# Nanobody variants against a DUF4258 domain-containing protein

The target is a DUF4258 domain-containing protein: MSGVIAAVTVRAAQRAKDLGAEKDLEALRQELEQAPRLGVRLGPPRHDGTEVRKTRIEPRDGVPGLAVAYAHTPSPPPPTVAIVAVTPD

Starting nanobody, numbered sequentially rather than by an antibody scheme: EVQLVESGGGLVQPGGSLRLSCAASGFTVSTYNMGWFRQAPGQEREFVAWILVYGGYTYYSDSAKGRFTISRDNAKNTVYLQMNSLKPEDTGVYFCAKFEDPYSFGSGHLSWGQGTQVTVSS

Modelled complex:
């Protein structure tokens, strides 16, 4: 069962495309559906409970490692993740 | 002016089907994350189905998964909810929802329609 909506902003999607990392980003999006807290929390949650988190896509042949920032809003239902930034390490 | 007009609700027997429509005006449905929520008497409004701009991915509540299908028809600027194998617990008012920001999530910045009543009863 997956109750988490995992979305990607237009800017983050375009950045992944420009970096040749579309498949890697899609794989991470699916991972976040199952484990929205897999990344490291950056600071305390906002008043609405939203957590800003950072994770990484590991480097592979021809593609550099990528830092990924996302927002996780656990309530009210449905919980959501939104990938907002993708940057080369 | 943004408007969302739901239709297609009604009285149906258990096991029946309905297709709800959400006719949108004032914006283009394909550029916003869109969804359906419902509210049964005495209950809080609950998530049913969602469709994303990114990848056209769809999400469903546990109660809807396998029975309901969200879709959109961009030519008609309309979002649909196909509901099959309806059960009495599906009874409620069904609302179409649009996020104000194309990538905003949560209930804080939603536009809502007026709702359409679905009643599943023998």
């Amino acid at each position: 069962m997956s109750g988490v909506i995992a979305a990607v902003t237009v800017r983050a999607a375009q950045r992944a495309k420009d970096l040749g990392a579309e498949k890697d980003l899609e794989a991470l999006r699916q991972e976040l559906e199952q484990a929205p807290r897999l990344g490291v929390r950056l600071g305390p949650p906002r008043h609405d409970g939203t957590e800003v988190r950072k994770t990484r896509i590991e480097p592979r042949d021809g593609v550099p490692g990528l830092a990924v920032a996302y927002a996780h809003t656990p309530s009210p239902p449905p919980p959501t993740v939104a990938i907002v930034a993708v940057t080369p390490d | 002016e943004v408007q969302l007009v739901e239709s297609g609700g009604g009285l149906v027997q258990p096991g029946g089907s309905l297709r709800l429509s959400c006719a949108a005006s004032g914006f283009t449905v394909s550029t916003y994350n869109m969804g359906w929520f419902r509210q049964a008497p005495g209950q809080e409004r609950e998530f049913v189905a969602w469709i994303l701009v990114y990848g056209g991915y769809t999400y469903y509540s546990d109660s809807a998964k396998g029975r309901f299908t969200i879709s959109r028809d961009n030519a008609k600027n309309t979002v649909y909810l196909q509901m099959n194998s309806l059960k009495p617990e599906d009874t409620g008012v069904y609302f179409c929802a649009k996020f104000e920001d194309p990538y905003s999530f949560g209930s804080g910045h939603l536009s809502w329609g007026q709702g359409t009543q679905v009643t599943v009863s023998s």

All structures and binding effects here are inferred by computation, not observed in experiments.

## Mutant 1: L52R and Y54F

Together, L52R and Y54F in the binder's CDR2 are predicted to strongly disfavor binding. In the starting design, our first reference, L52 rests on target I5 and A7, while Y54 lies against target V8, A13 and R29 and hydrogen-bonds to E26. The mutant has no reliable pose, so its contacts are unknown. Putting a long, charged chain on a hydrophobic patch could hurt, as could removing the hydroxyl. Neither change is kept.

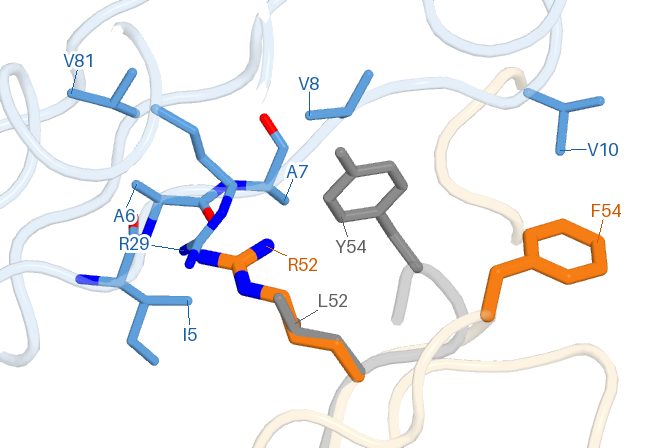
L52R and Y54F overlaid on the reference pose near target I5, A7, V8 and R29, with old side chains gray, new ones orange and target residues blue. In every panel, a dashed line is a polar contact in that particular model; a bond that most other predictions lack is treated as absent in the text.

## Mutant 2: L52F

The predicted effect of L52F on binding is strongly negative. Phenylalanine is hydrophobic like leucine, yet the binder can no longer be placed with confidence. The likely problem is shape: the spot over target I5 and A7 seems to fit a branched aliphatic chain better than a larger, rigid ring. L52 stays.

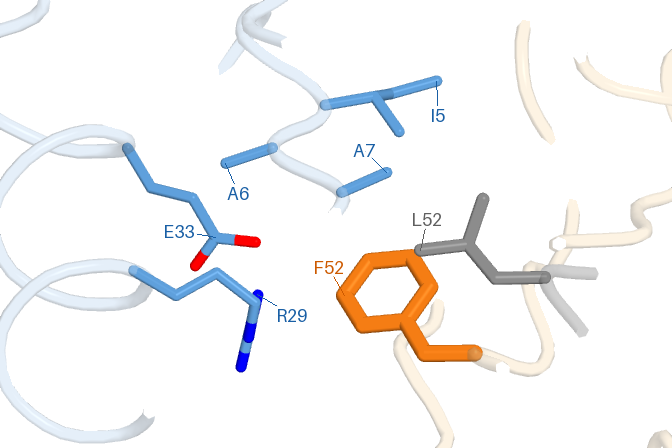
L52F beside target I5, A6 and A7.

## Mutant 3: L52F and Y54W

Judged against the reference, the L52F/Y54W mutant's modelled hold on the target is far looser. No dependable pose emerges. Both side chains grow, and tryptophan lacks the hydroxyl that Y54 offers target E26. Since L52F already does badly alone, this rejected pair says little about Y54W itself.

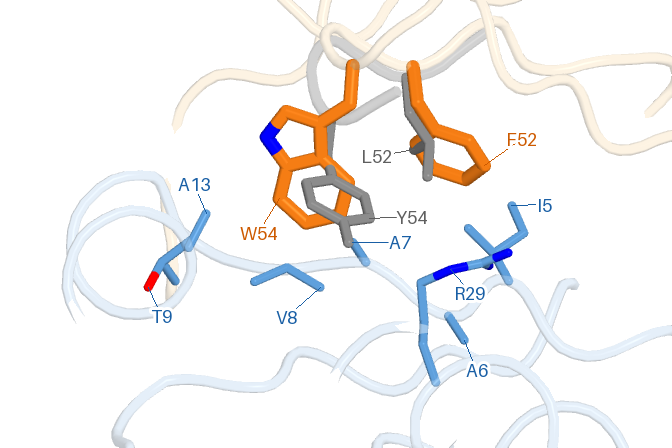
L52F and Y54W overlaid on the reference pose near target I5, A7, V8 and A13.

## Mutant 4: Y54F

On its own, Y54F in CDR2 is computed to disfavor binding heavily. Phenylalanine retains the ring that sits against target V8, A13 and R29 and lacks only the hydroxyl. That suggests the hydrogen bond to the carboxylate of target E26 matters a great deal, though the mutant's pose is too uncertain to inspect. The reference is unchanged.

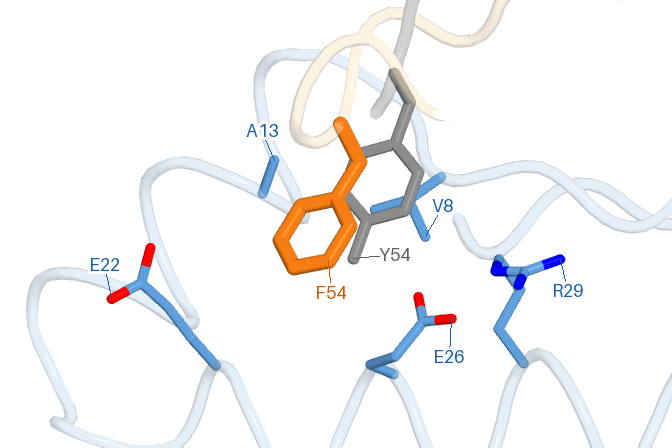
Y54F among target V8, A13, E26 and R29.

## Mutant 5: G106P

The effect of G106P on modelled binding is positive. In CDR3, glycine only grazes target T80, whereas proline settles against A71 on a target strand. Proline adds a small nonpolar ring and restricts the backbone, so it may help through packing, by steadying the loop, or both. This mutant becomes the reference.

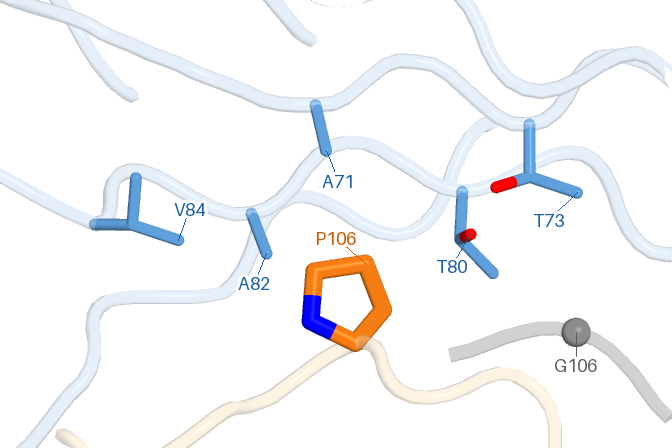
G106P with the two designs superimposed, near target A71, T73 and T80.

## Mutant 6: S107G

With S107G, the binder's predicted grip is much looser than the new reference's. S107 in CDR3 has no consistent partner on the target and the mutant has no trustworthy pose, so contacts don't explain the result. Glycine may simply make the loop too flexible. Serine is retained.

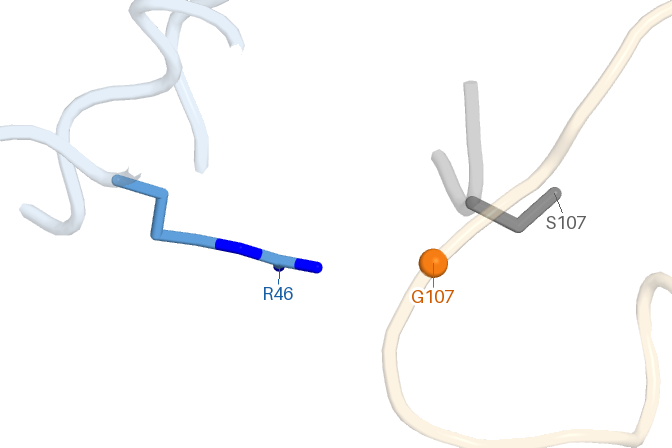
S107G overlaid on the reference pose, with target R46.

## Mutant 7: Y54W

Y54W in the binder's CDR2 is expected to strongly disfavor binding. The model finds no convincing placement for it. Tryptophan can donate a hydrogen bond, but from a different position on a bulkier ring system, so it probably cannot both reach target E26 and fit against V8, A13 and R29 as tyrosine does. The change is dropped.

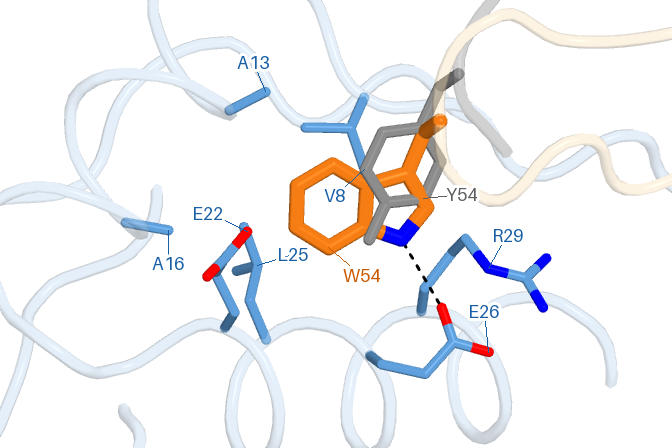
Y54W surrounded by target V8, A13, L25, E26 and R29.

## Mutant 8: Y59A and F105L

The computed effect of Y59A with F105L is sharply negative. In the reference, binder Y59 leans on target I5 and E33 and hydrogen-bonds to R29, E33 and the backbone of A6. Binder F105 covers target A7 and A82. Alanine could make none of those side-chain hydrogen bonds, which makes Y59A a plausible cause, but with two changes and no reliable pose the blame cannot be assigned. Both are discarded.

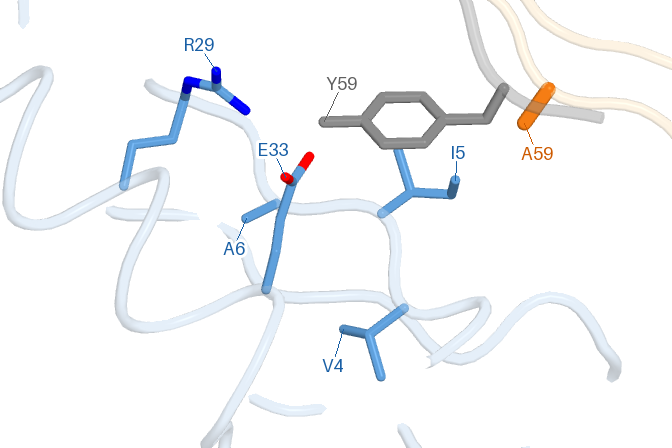
Y59A near target I5, A6, R29 and E33.

## Mutant 9: W50M

Compared with the reference, the W50M mutant is predicted to hold the target more firmly. Both side chains at this CDR2 position rest on target I5, and binder L52 actually loses its own contact with I5, so the contacts offer no clear explanation. Perhaps the slimmer, flexible methionine adapts better to the isoleucine. W50M joins G106P in the reference.

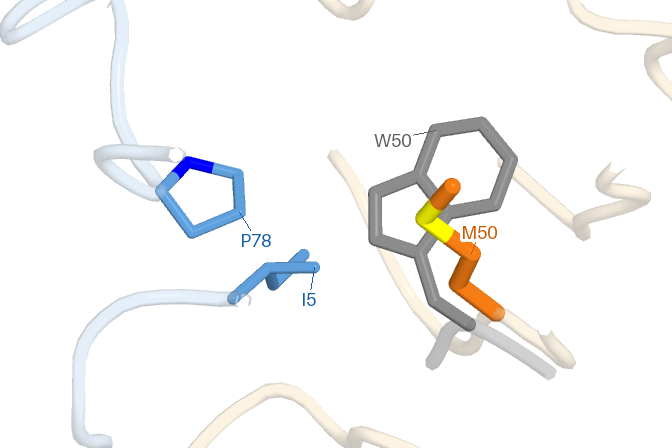
W50M next to target I5 and P78.

## Mutant 10: M50W and Y57L

Combining M50W and Y57L in CDR2 greatly disfavors modelled binding. The restored tryptophan still meets target I5. Leucine at 57 keeps tyrosine's contact with target R29 but gives up both the packing and the hydrogen bond with E26. Undoing a helpful change and losing a polar contact may each contribute, and the reference keeps M50 and Y57.

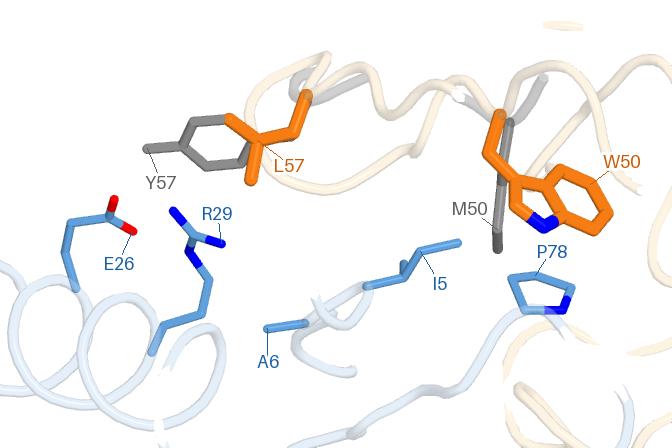
M50W and Y57L with target I5, E26, R29 and P78.

## Mutant 11: N33R and Y59W

The expected effect of N33R plus Y59W on binding is strongly negative. Binder N33, in CDR1, only brushes target A7, where a long, charged arginine may be hard to accommodate. Tryptophan at 59 is unlikely to reproduce tyrosine's hydrogen bonds to target A6, R29 and E33. The pose is unresolved and the two effects cannot be separated. Neither change is carried forward.

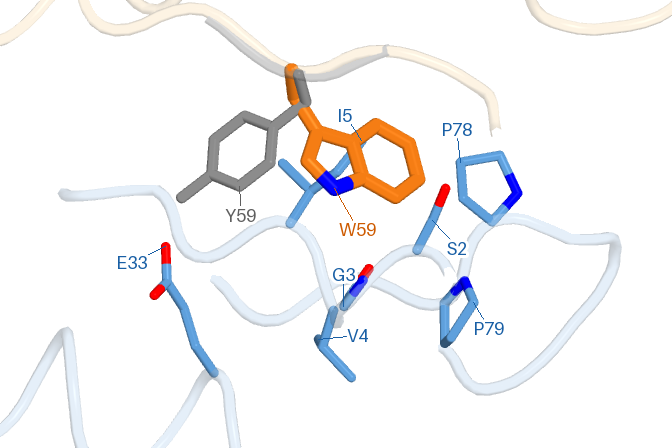
Y59W overlaid on the reference pose near target V4, I5 and E33.

## Mutant 12: Y54F

Against the reference that now carries W50M and G106P, Y54F gives a far looser predicted hold. As in mutant 4, the binder finds no clear position on the target. The gains elsewhere apparently do not make up for the hydrogen bond to target E26, so Y54 remains.

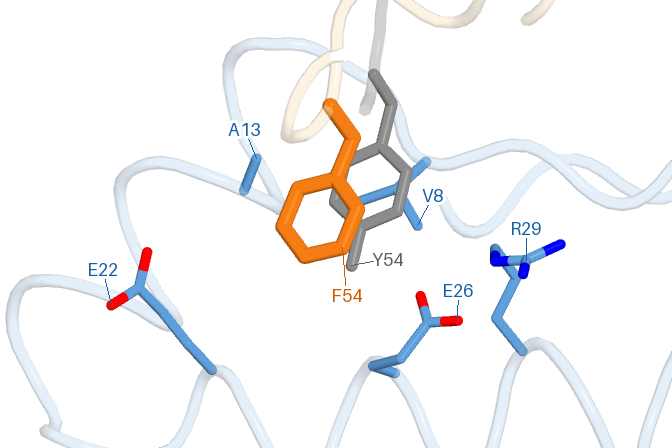
Y54F beside target V8, A13, E22, E26 and R29.

## Mutant 13: Y57Q

Y57Q in CDR2 is predicted to disfavor binding by a wide margin. Glutamine stays against target R29 but neither touches nor hydrogen-bonds to E26, the same pattern as leucine in mutant 10. Being polar is seemingly not enough: tyrosine's long, rigid ring probably delivers its hydroxyl to just the right place on this target helix. Y57 is kept.

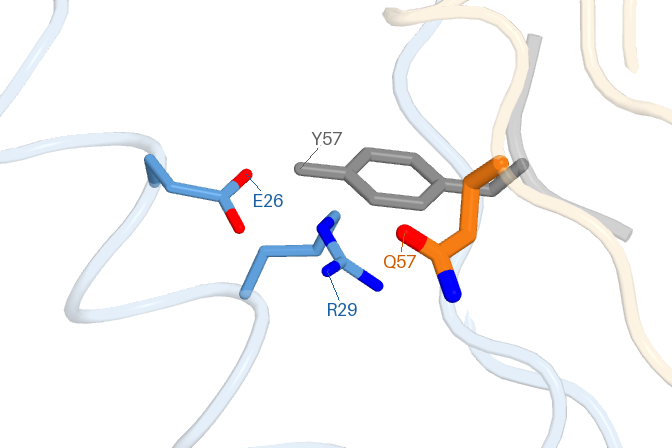
Y57Q facing target E26 and R29.

## Mutant 14: V53F and Y54I

The modelled effect of V53F with Y54I is very negative. Binder V53 makes only glancing contact with target V10, and without a credible pose it is unclear where a phenylalanine would go. Isoleucine at 54 has neither the ring nor the hydroxyl that reaches target E26. The result fits the other replacements of Y54, although V53F may add to it. The pair is set aside.

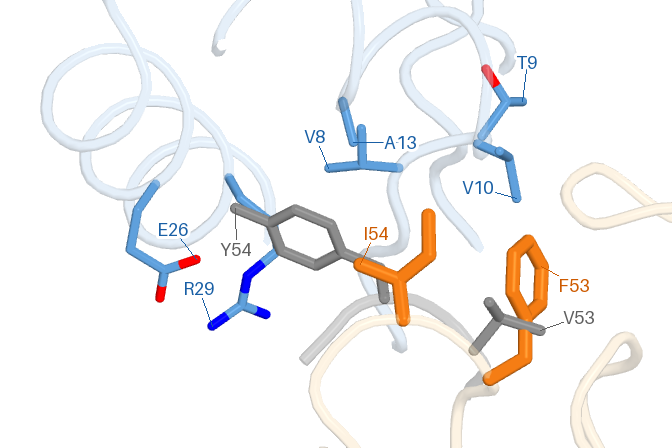
V53F and Y54I near target V8, V10, A13 and E26.

## Mutant 15: P102D and F105S

Judged against the reference, the P102D/F105S mutant's computed hold on the target is firmer. Aspartate at 102 rests on target T9, as proline did. At 105, phenylalanine's contacts in this reference, target A7 and T80, give way to a serine contact with T73. Meanwhile the unchanged binder Y103 gains a hydrogen bond to target R46 and packs against R46 and T50.

CDR3 appears to resettle in a way that makes better use of Y103, though neither change can be credited separately. Both enter the reference.

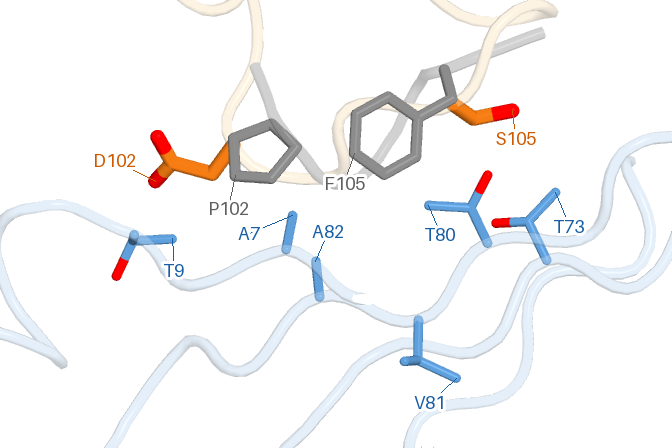
P102D and F105S with target A7, T9, T73 and T80.

## Mutant 16: S104W

S104W in CDR3 is expected to disfavor binding. Serine lightly touches target A7 and T80, and tryptophan, for all its size, only skims T73 and A82. Its neighbors lose out: binder Y103 stops packing against target R46 and T50, and binder P106 comes off target I5. The bulky ring probably displaces the loop while adding little itself. S104 stays.

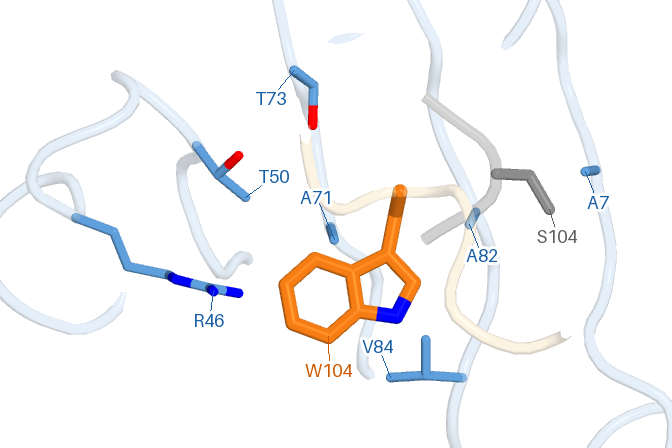
S104W among target A7, R46, T50, T73 and A82.

## Mutant 17: L52W and D102A

The predicted effect of L52W with D102A is strongly negative. In the reference, L52 sits on target A7 and D102 on target T9, while the mutant cannot be placed reliably. Crowding by tryptophan would agree with the other large residues tried at 52, but D102A is not tested alone and may also matter. Both changes are rejected.

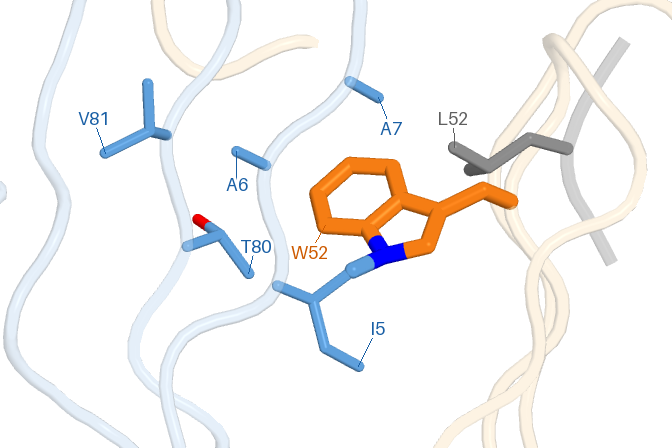
L52W close to target I5, A7 and T80.

## The resulting design

Mutant 15 is the best overall. It carries W50M, P102D, F105S and G106P, and its predicted binding is far better than that of the starting design.

Final sequence: EVQLVESGGGLVQPGGSLRLSCAASGFTVSTYNMGWFRQAPGQEREFVAMILVYGGYTYYSDSAKGRFTISRDNAKNTVYLQMNSLKPEDTGVYFCAKFEDDYSSPSGHLSWGQGTQVTVSS

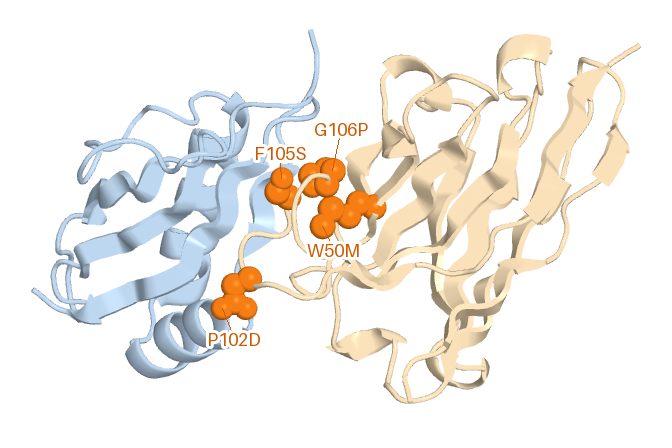
The whole final complex, with the target pale blue, the binder pale orange and side chains that differ from the start as orange spheres.

## What this target wants from a binder

The predictions favor three tyrosines in CDR2. Binder Y54 and Y57 hydrogen-bond to target E26 and lie against R29, while Y59 bonds to target R29, E33 and the A6 backbone. Single changes support tyrosine at 54 and 57, whereas the evidence at 59 comes only from pairs.

Beside them, the target's I5 and A7 suit hydrophobic partners. Binder M50 and framework F47 cover I5, and binder L52 covers A7. Moderate size is favored at 50 and 52, with methionine ahead of tryptophan and leucine ahead of phenylalanine.

In CDR3, the models prefer compact residues around one well-seated aromatic. Binder Y103 engages target R46, T50, A71 and V84, with D102 and S105 favored as a pair. In the final complex, binder P106 lies on target I5 and P78, and binder S107 on target P76.

The predictions argue against removing the hydroxyls that reach target E26, adding bulk at binder positions 52 or 104, and putting glycine at 107.